# Replacements in a minibinder against a DUF3992 domain-containing protein

The target is a DUF3992 domain-containing protein from Bacillales.

Target sequence: MTCKNFNHSCPDRPQEETLTFSNCTPVSGSNPPTSLNTILHVDDEITAVVAFSLENTGDNDIHLTVTFSDGDPAFTNTVEVGSSLAGVFANVREITIHSDGSPITGIFKYQITYTFDV

Starting binder: NFINKKQLKLIVKNIVEYNLKLVKDEEIKKELKEMFEEVLKEIDEQDEISKEFLNEVRSYFKEISKLVQLNQ

Structure prediction before any mutation:
Amino acid sequence: MTCKNFNHSCPDRPQEETLTFSNCTPVSGSNPPTSLNTILHVDDEITAVVAFSLENTGDNDIHLTVTFSDGDPAFTNTVEVGSSLAGVFANVREITIHSDGSPITGIFKYQITYTFDV
Amino acid sequence: NFINKKQLKLIVKNIVEYNLKLVKDEEIKKELKEMFEEVLKEIDEQDEISKEFLNEVRSYFKEISKLVQLNQ
């Protein structure tokens, strides 16, 4: 049995509680926009980790952006037709999608986990 | 010193306001708003937020998710 300091290396941290909300929702963007559609937003005063997948169910590429509450550079990626993107991101502020002028359609599955320091 | 009431209210508000934008059915929106007000009142009634009370909040989250799924 290998124990990497389990008995004493677990720091005496304040006890954390978490709240988790999960859902699955269709998302879309209307043509012709290059406009951003916000598909998830986290209030400035809250800290959250988001696990998600976005499936592209439409006929056009989806451009996804994740912004962060701590000022890190945004994460950007393109979800090609017939593909999916999944990830886990800490300190999420906002997740948006947009197109290059064509309609986009997808399925967004997500889990938001809020953490609290004591 | 677990979660404080202000933080919990902000979390509940964030979830409810987000889901209100997704729901088109006015009766379901009314139900979500009523649940939101009930949860806020219950939070204010707590001296401290306990693990047992957080389980009640988790139950509200499940009901919100269910209502939204039925009405997307």

All structures here are computational predictions, and each effect is calculated at the modelled interface rather than measured.

## Design 1: I11V, L22M, L54S, I64L

Combining I11V and L22M in helix 1 with L54S and I64L in helix 3 scores below the starting binder. Originally, I11 rests against target I46, Y114 and F116, L22 grazes T25, L54 meets E17 and L19, and I64 meets F21. The variant cannot be placed reliably. Trimming hydrophobic side chains at 11 and 54 is a plausible cost, but neither replacement is isolated.

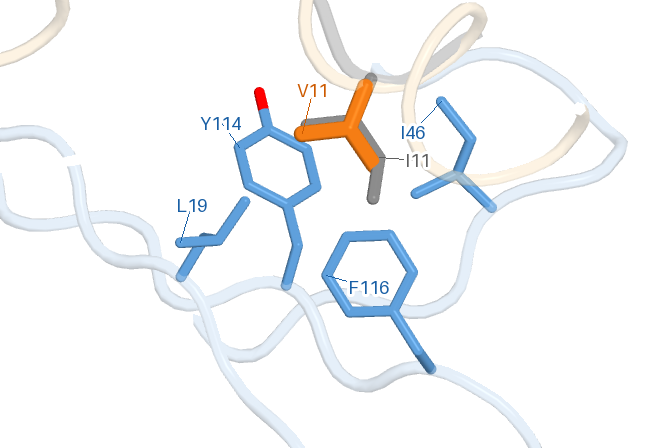
Binder I11V beside target L19, I46, Y114 and F116, with the old side chain gray, the new one orange and target residues blue. Dashes in these pictures mark polar contacts in a single prediction; some don't hold up in repeat predictions, and the text doesn't count them.

## Design 2: N1F, S65M

N1F with S65M is strongly disfavored by the calculation. In the starting binder, terminal N1 only brushes target V118, while S65 in helix 3 lies against target F21 and hydrogen-bonds to the S22 backbone. Methionine may be too long for that spot, although there is no dependable pose to check, and N1F could contribute.

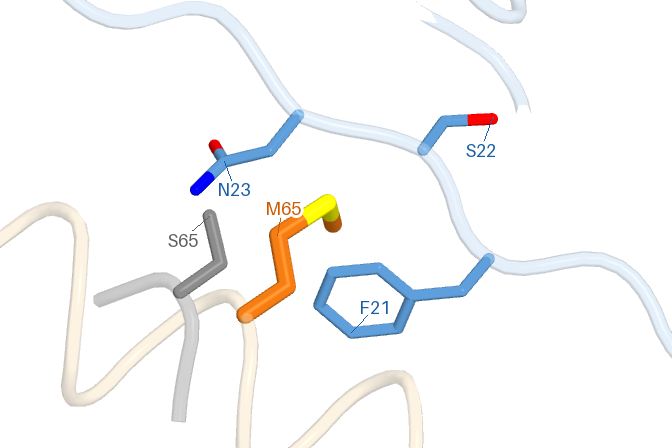
Binder S65M with target F21, S22 and N23.

## Design 3: S65A

S65A alone is predicted to be helpful and gives a new running best. Alanine gives up the hydrogen bond to the target's S22 backbone but stays against F21. That bond is apparently dispensable, and a small nonpolar group may suit the aromatic ring better than a hydroxyl, which is costly to strip of water.

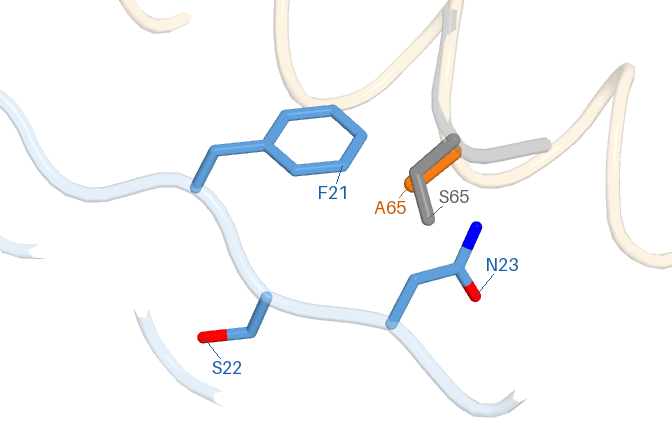
Binder S65A beside target F21, S22 and N23.

## Design 4: I15S, K51Y, V57W, Q72N

Adding I15S, K51Y, V57W and Q72N has a large negative predicted effect. In the running best, I15 contacts target F21 and Y114, K51 pairs with E17, V57 touches L19, and terminal Q72 hydrogen-bonds to T25 and the C24 backbone. The new contacts are uncertain. Lost hydrophobic surface, a lost charge, a bulky tryptophan and a shorter amide could each matter.

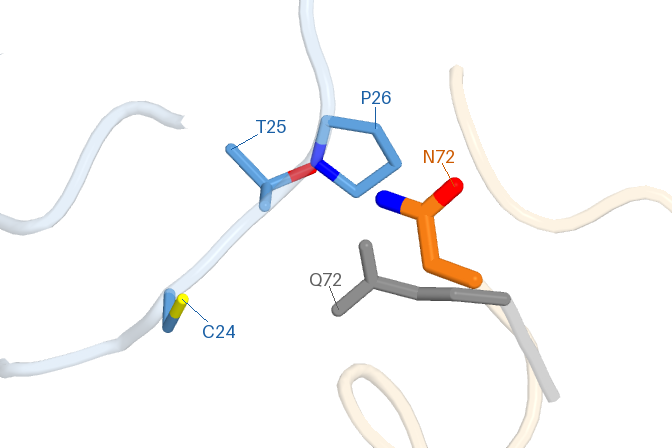
Binder Q72N, laid onto the earlier design's pose, near target C24, T25 and P26.

## Design 5: Y18I, L22Q

With Y18I and L22Q, a turn apart in helix 1, the design scores far above the running best, and both replacements join S65A. Y18 lay against target I39, L40 and Y110 and hydrogen-bonded to the I39 backbone, whereas I18 only skims this region. Q22 preserves leucine's contact with target T25 and adds a hydrogen bond to Y110. Removing the large ring may let glutamine reach that tyrosine, but the gain belongs to the pair.

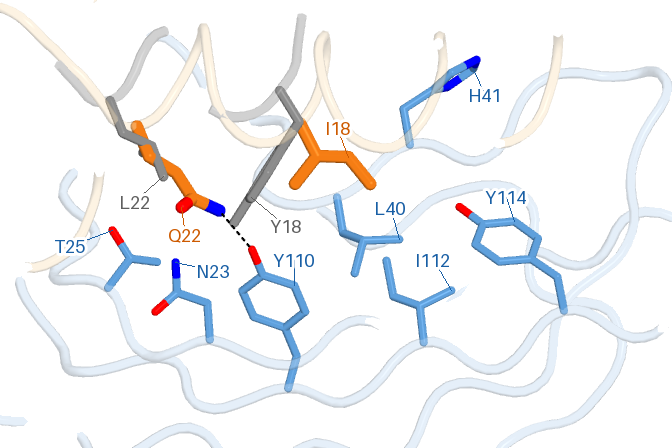
Binder Y18I and L22Q among target T25, L40, H41, Y110, I112 and Y114.

## Design 6: N14D, Q22L

The design carrying N14D and Q22L is predicted to bind much more weakly. N14, midway along helix 1, hydrogen-bonds to target Y114 and the H41 backbone. D14 instead bonds to the backbone of target D43, bringing like charges together. L22 still touches target T25 but cannot bond to Y110. Repulsion and lost hydrogen bonds probably outweigh the gains elsewhere, including a salt bridge from binder K6 to target E45.

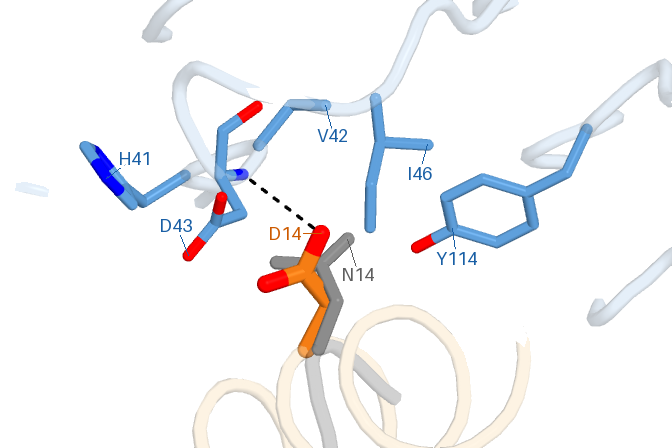
Binder N14D with target H41, V42, D43, I46 and Y114.

## Design 7: L54K, Q72L

Together, L54K and Q72L score far below the running best. L54 sits against target L19 and F116, a greasy setting for a charged lysine. Leucine at 72 lacks the amide that bonds to target T25 and the C24 backbone. Both look like chemical mismatches, though no trustworthy model of the complex confirms it.

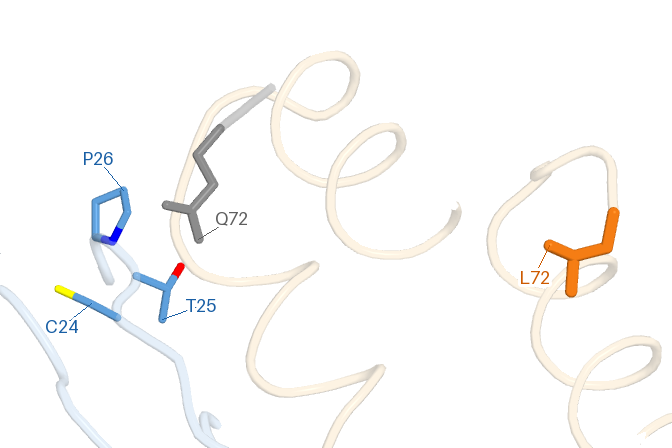
Binder Q72L, superimposed on the earlier design's pose, beside target C24, T25 and P26.

## Design 8: L10M, I11M, F61L, Q72Y

The calculation disfavors the combination of L10M, I11M, F61L and Q72Y. M10 retains target E45 and I46, and L61 retains L19 and F21, but M11 trades target I46 for L19. Y72 leans on target P26 without glutamine's hydrogen bonds. Although new contacts form elsewhere, the bond from binder Q22 to target Y110 disappears, as does packing by binder R58 and I64, suggesting a poorer fit across both helices.

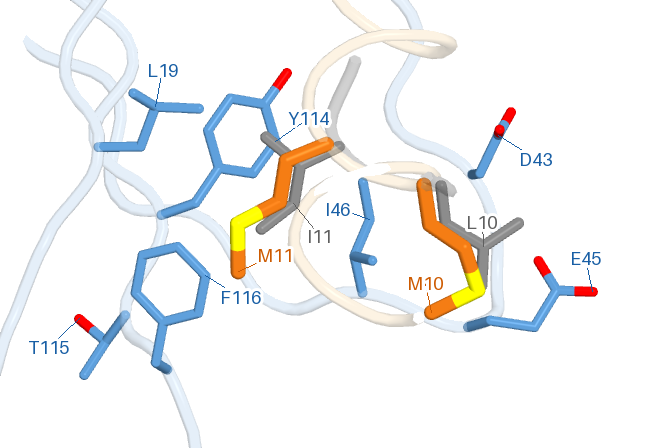
Binder I11M and L10M near target L19, E45, I46, Y114 and F116.

## Design 9: V57Y, R58V, F61W

V57Y, R58V and F61W, all in helix 3, are predicted to be very harmful as a set. The original residues each contact target L19, and R58 also forms a salt bridge with E17 and a hydrogen bond to the T18 backbone. Y57 and V58 make no lasting contact, W61 keeps only target F21, and binder I64 loses that ring. Uncovering L19 and losing arginine's polar links likely explain much of the drop.

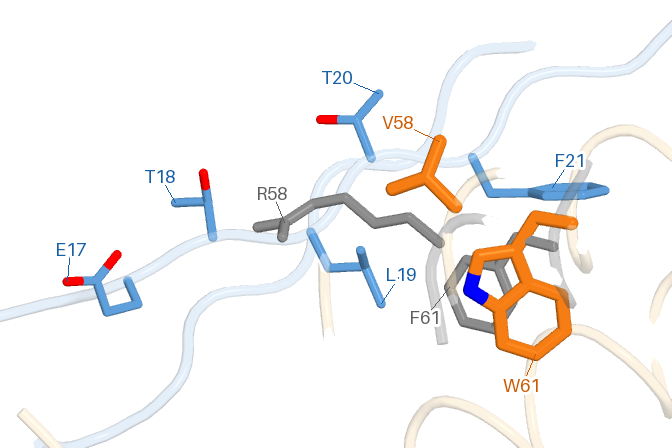
Binder F61W and R58V along target residues E17 to F21.

## Design 10: L10F, K51Q, R58M

The predicted effect of L10F, K51Q and R58M is strongly negative. F10 keeps leucine's target partners, E45 and I46, and position 51 loses only a marginal contact with E17. M58 lies over target L19 and T20 but cannot reproduce arginine's E17 salt bridge or T18 backbone bond. That makes R58M the leading suspect, though it is not tested alone.

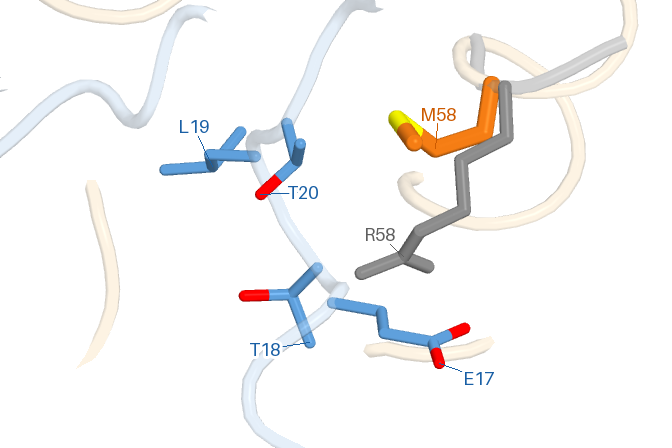
Binder R58M with target E17, T18, L19 and T20.

## Design 11: N1D, I18N, Q22R

This design introduces N1D, I18N and Q22R, and scores below the running best. Position 1 loses touch with target V118. N18 hydrogen-bonds to the target's H41 backbone, while R22 leaves T25 and Y110 for the backbones of L36 and T38. New hydrogen bonds are evidently no guarantee of improvement, perhaps because they must repay both the lost contacts and the cost of burying polar groups.

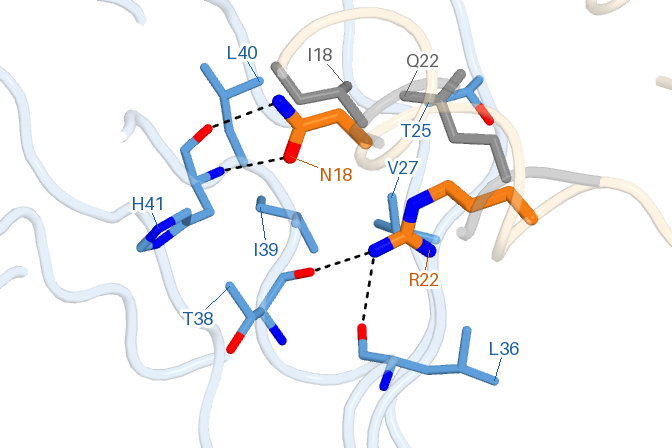
Binder Q22R and I18N near target T25, L36, T38, I39, L40 and H41.

## Design 12: K6R, Q7K, I15V, K51T

With K6R, Q7K, I15V and K51T, the binder is predicted to bind more tightly, and all four are carried forward. Early in helix 1, R6 turns a glancing contact with target E45 into a salt bridge, and K7 bonds to the E45 backbone where glutamine bonded to that of D117. V15 keeps target F21 and Y114, and T51 remains on the fringe of E17. Better engagement of acidic E45 is the likeliest explanation for the shared gain.

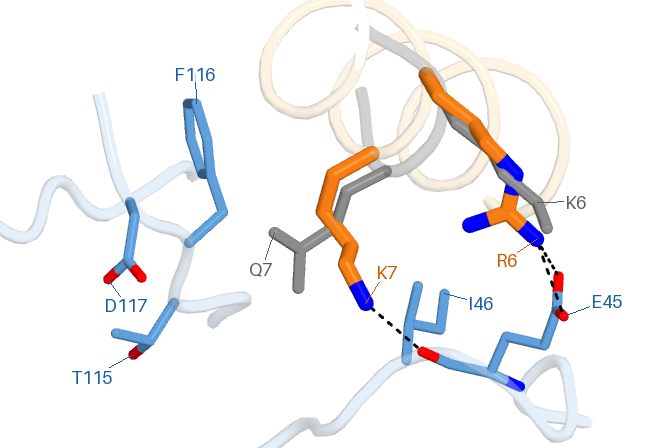
Binder Q7K and K6R beside target E45, I46, F116 and D117.

## Design 13: A65I

On its own, A65I is predicted to be harmful. Isoleucine still contacts target F21, but binder Q72 loses its contact with target P26. The larger, branched side chain may nudge the end of helix 3 outward. A tight space here would also fit the earlier results with alanine and methionine.

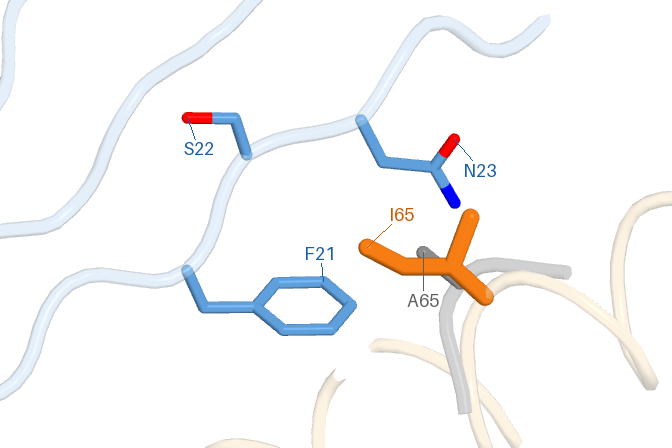
Binder A65I next to target F21, S22 and N23.

## Design 14: D25S, T51Q

D25S with T51Q scores about level with the running best, which stays in place. Loop position 25 has no persistent target contact with either side chain. Q51 reaches target E17 with a hydrogen bond, and binder N4 gains one to the target's D117 backbone. These added bonds bring no clear benefit, and the contacts do not show why.

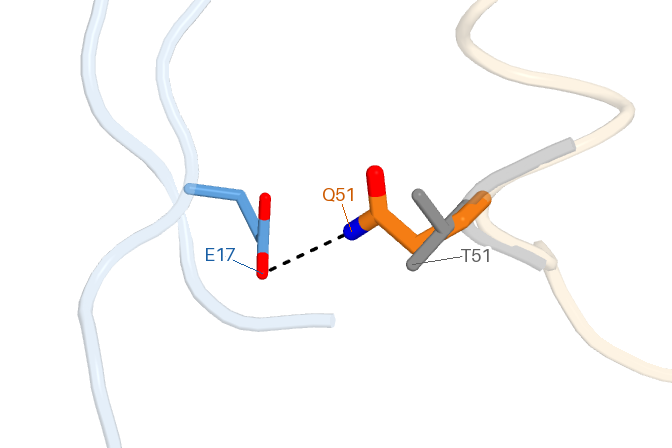
Binder T51Q and target E17.

## Design 15: Q22E, F61L, I64V, Q69Y

The calculation heavily disfavors Q22E, F61L, I64V and Q69Y together. E22 bonds to target T25 instead of Y110. L61 keeps target L19 but loses T20 and F21, while V64 still reaches F21. Y69 forfeits glutamine's hydrogen bonds to target N23 and the C24 backbone. Binder V57 and R58 also come off target L19, so helix 3 seems less well seated overall.

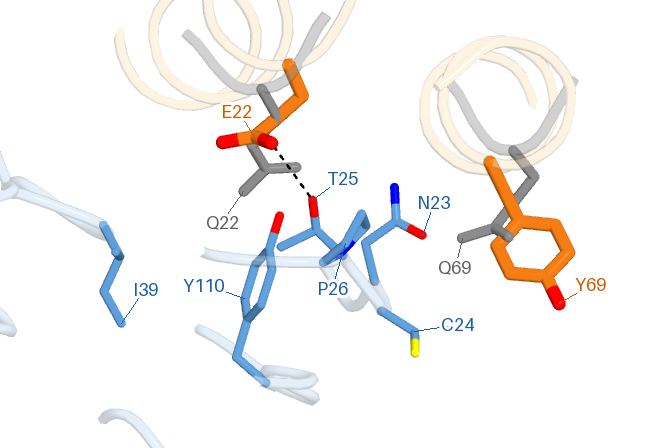
Binder Q22E and Q69Y among target N23, C24, T25 and Y110.

## Design 16: N4A, N19A, T51Q

N4A, N19A and T51Q have a positive predicted effect, making this the running best. In helix 1, A4 only grazes the target's C-terminal residues, and A19 gives up contacts with target F21 and N23. Q51 again bonds to target E17. Elsewhere, binder I49 now meets target V118, and the A65 backbone bonds to target N23. Since T51Q brought no clear gain alongside D25S, the alanines may help by letting the binder settle closer.

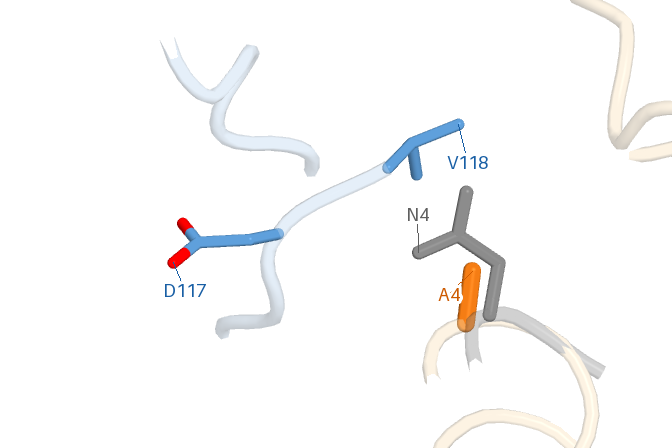
Binder N4A near target D117 and V118.

## Design 17: N1S, F36L, S50T

N1S, F36L and S50T are predicted to be harmless but offer no clear gain, so they are not kept. Positions 1 and 50 lie in loops and 36 in helix 2. None holds a stable target contact before or after, which fits the neutral result.

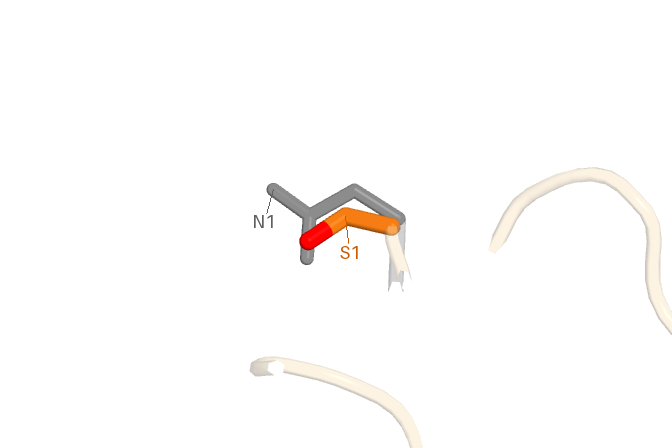
Binder N1S, with no target residue close enough to draw.

## Design 18: I11V, Q22L

Pairing I11V with Q22L scores below the running best. V11 retains target I46 and Y114 but falls short of F116. L22 keeps target T25 and loses Y110, as does binder I18, and the bond from the A65 backbone to target N23 disappears. Both replacements remove contacts with aromatic residues, so either could be responsible.

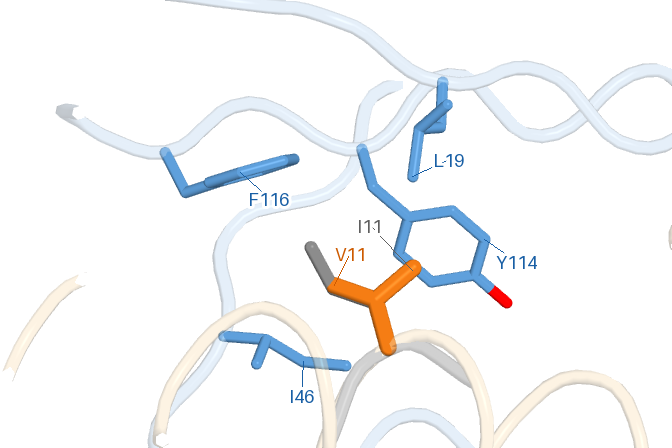
Binder I11V with target L19, I46, Y114 and F116.

## The overall best and what this target wants

Design 16 is the overall best and scores far above the start. It carries N4A, K6R, Q7K, I15V, Y18I, N19A, L22Q, K51Q and S65A.

Final binder: NFIAKRKLKLIVKNVVEIALKQVKDEEIKKELKEMFEEVLKEIDEQDEISQEFLNEVRSYFKEIAKLVQLNQ

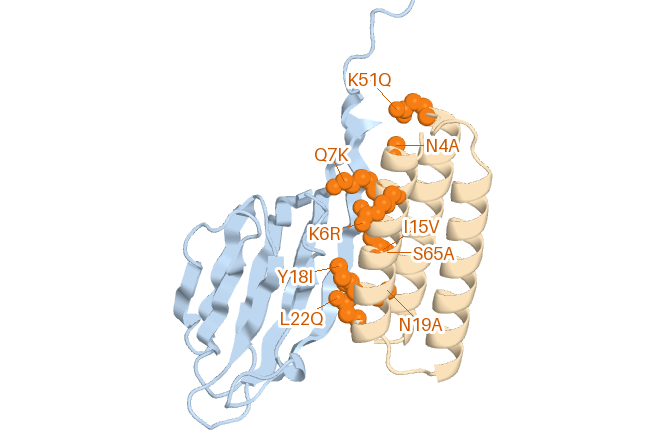
The whole final complex, with the target pale blue, the binder pale orange and side chains that differ from the start shown as orange spheres.

The predictions favor a hydrophobic face, formed by helices 1 and 3, laid across the target's strands. Binder L10, I11, V15 and I18 cover target I46, F116, Y114, F21, L40 and Y110 between them, while binder V57, F61 and I64 cover target L19 and F21. The cleanest evidence concerns position 65, where single replacements favor alanine over both serine and isoleucine. Alanines also suit positions 4 and 19, though that evidence comes from a combination.

Around this face, the calculation prefers polar groups with specific target partners: basic residues at 6 and 7 near E45, asparagine at 14 for H41 and Y114, glutamine at 22 for Y110, arginine at 58 for the T18 backbone, and glutamines at 69 and 72 for N23 and C24.

The predictions argue against bulk at 65. Less directly, because these replacements came in groups, they also argue against an acid at 14 near target D43, shortening I11, polar residues at 15 or 54, large aromatics at 57, and replacing Q22, R58, F61 or Q72.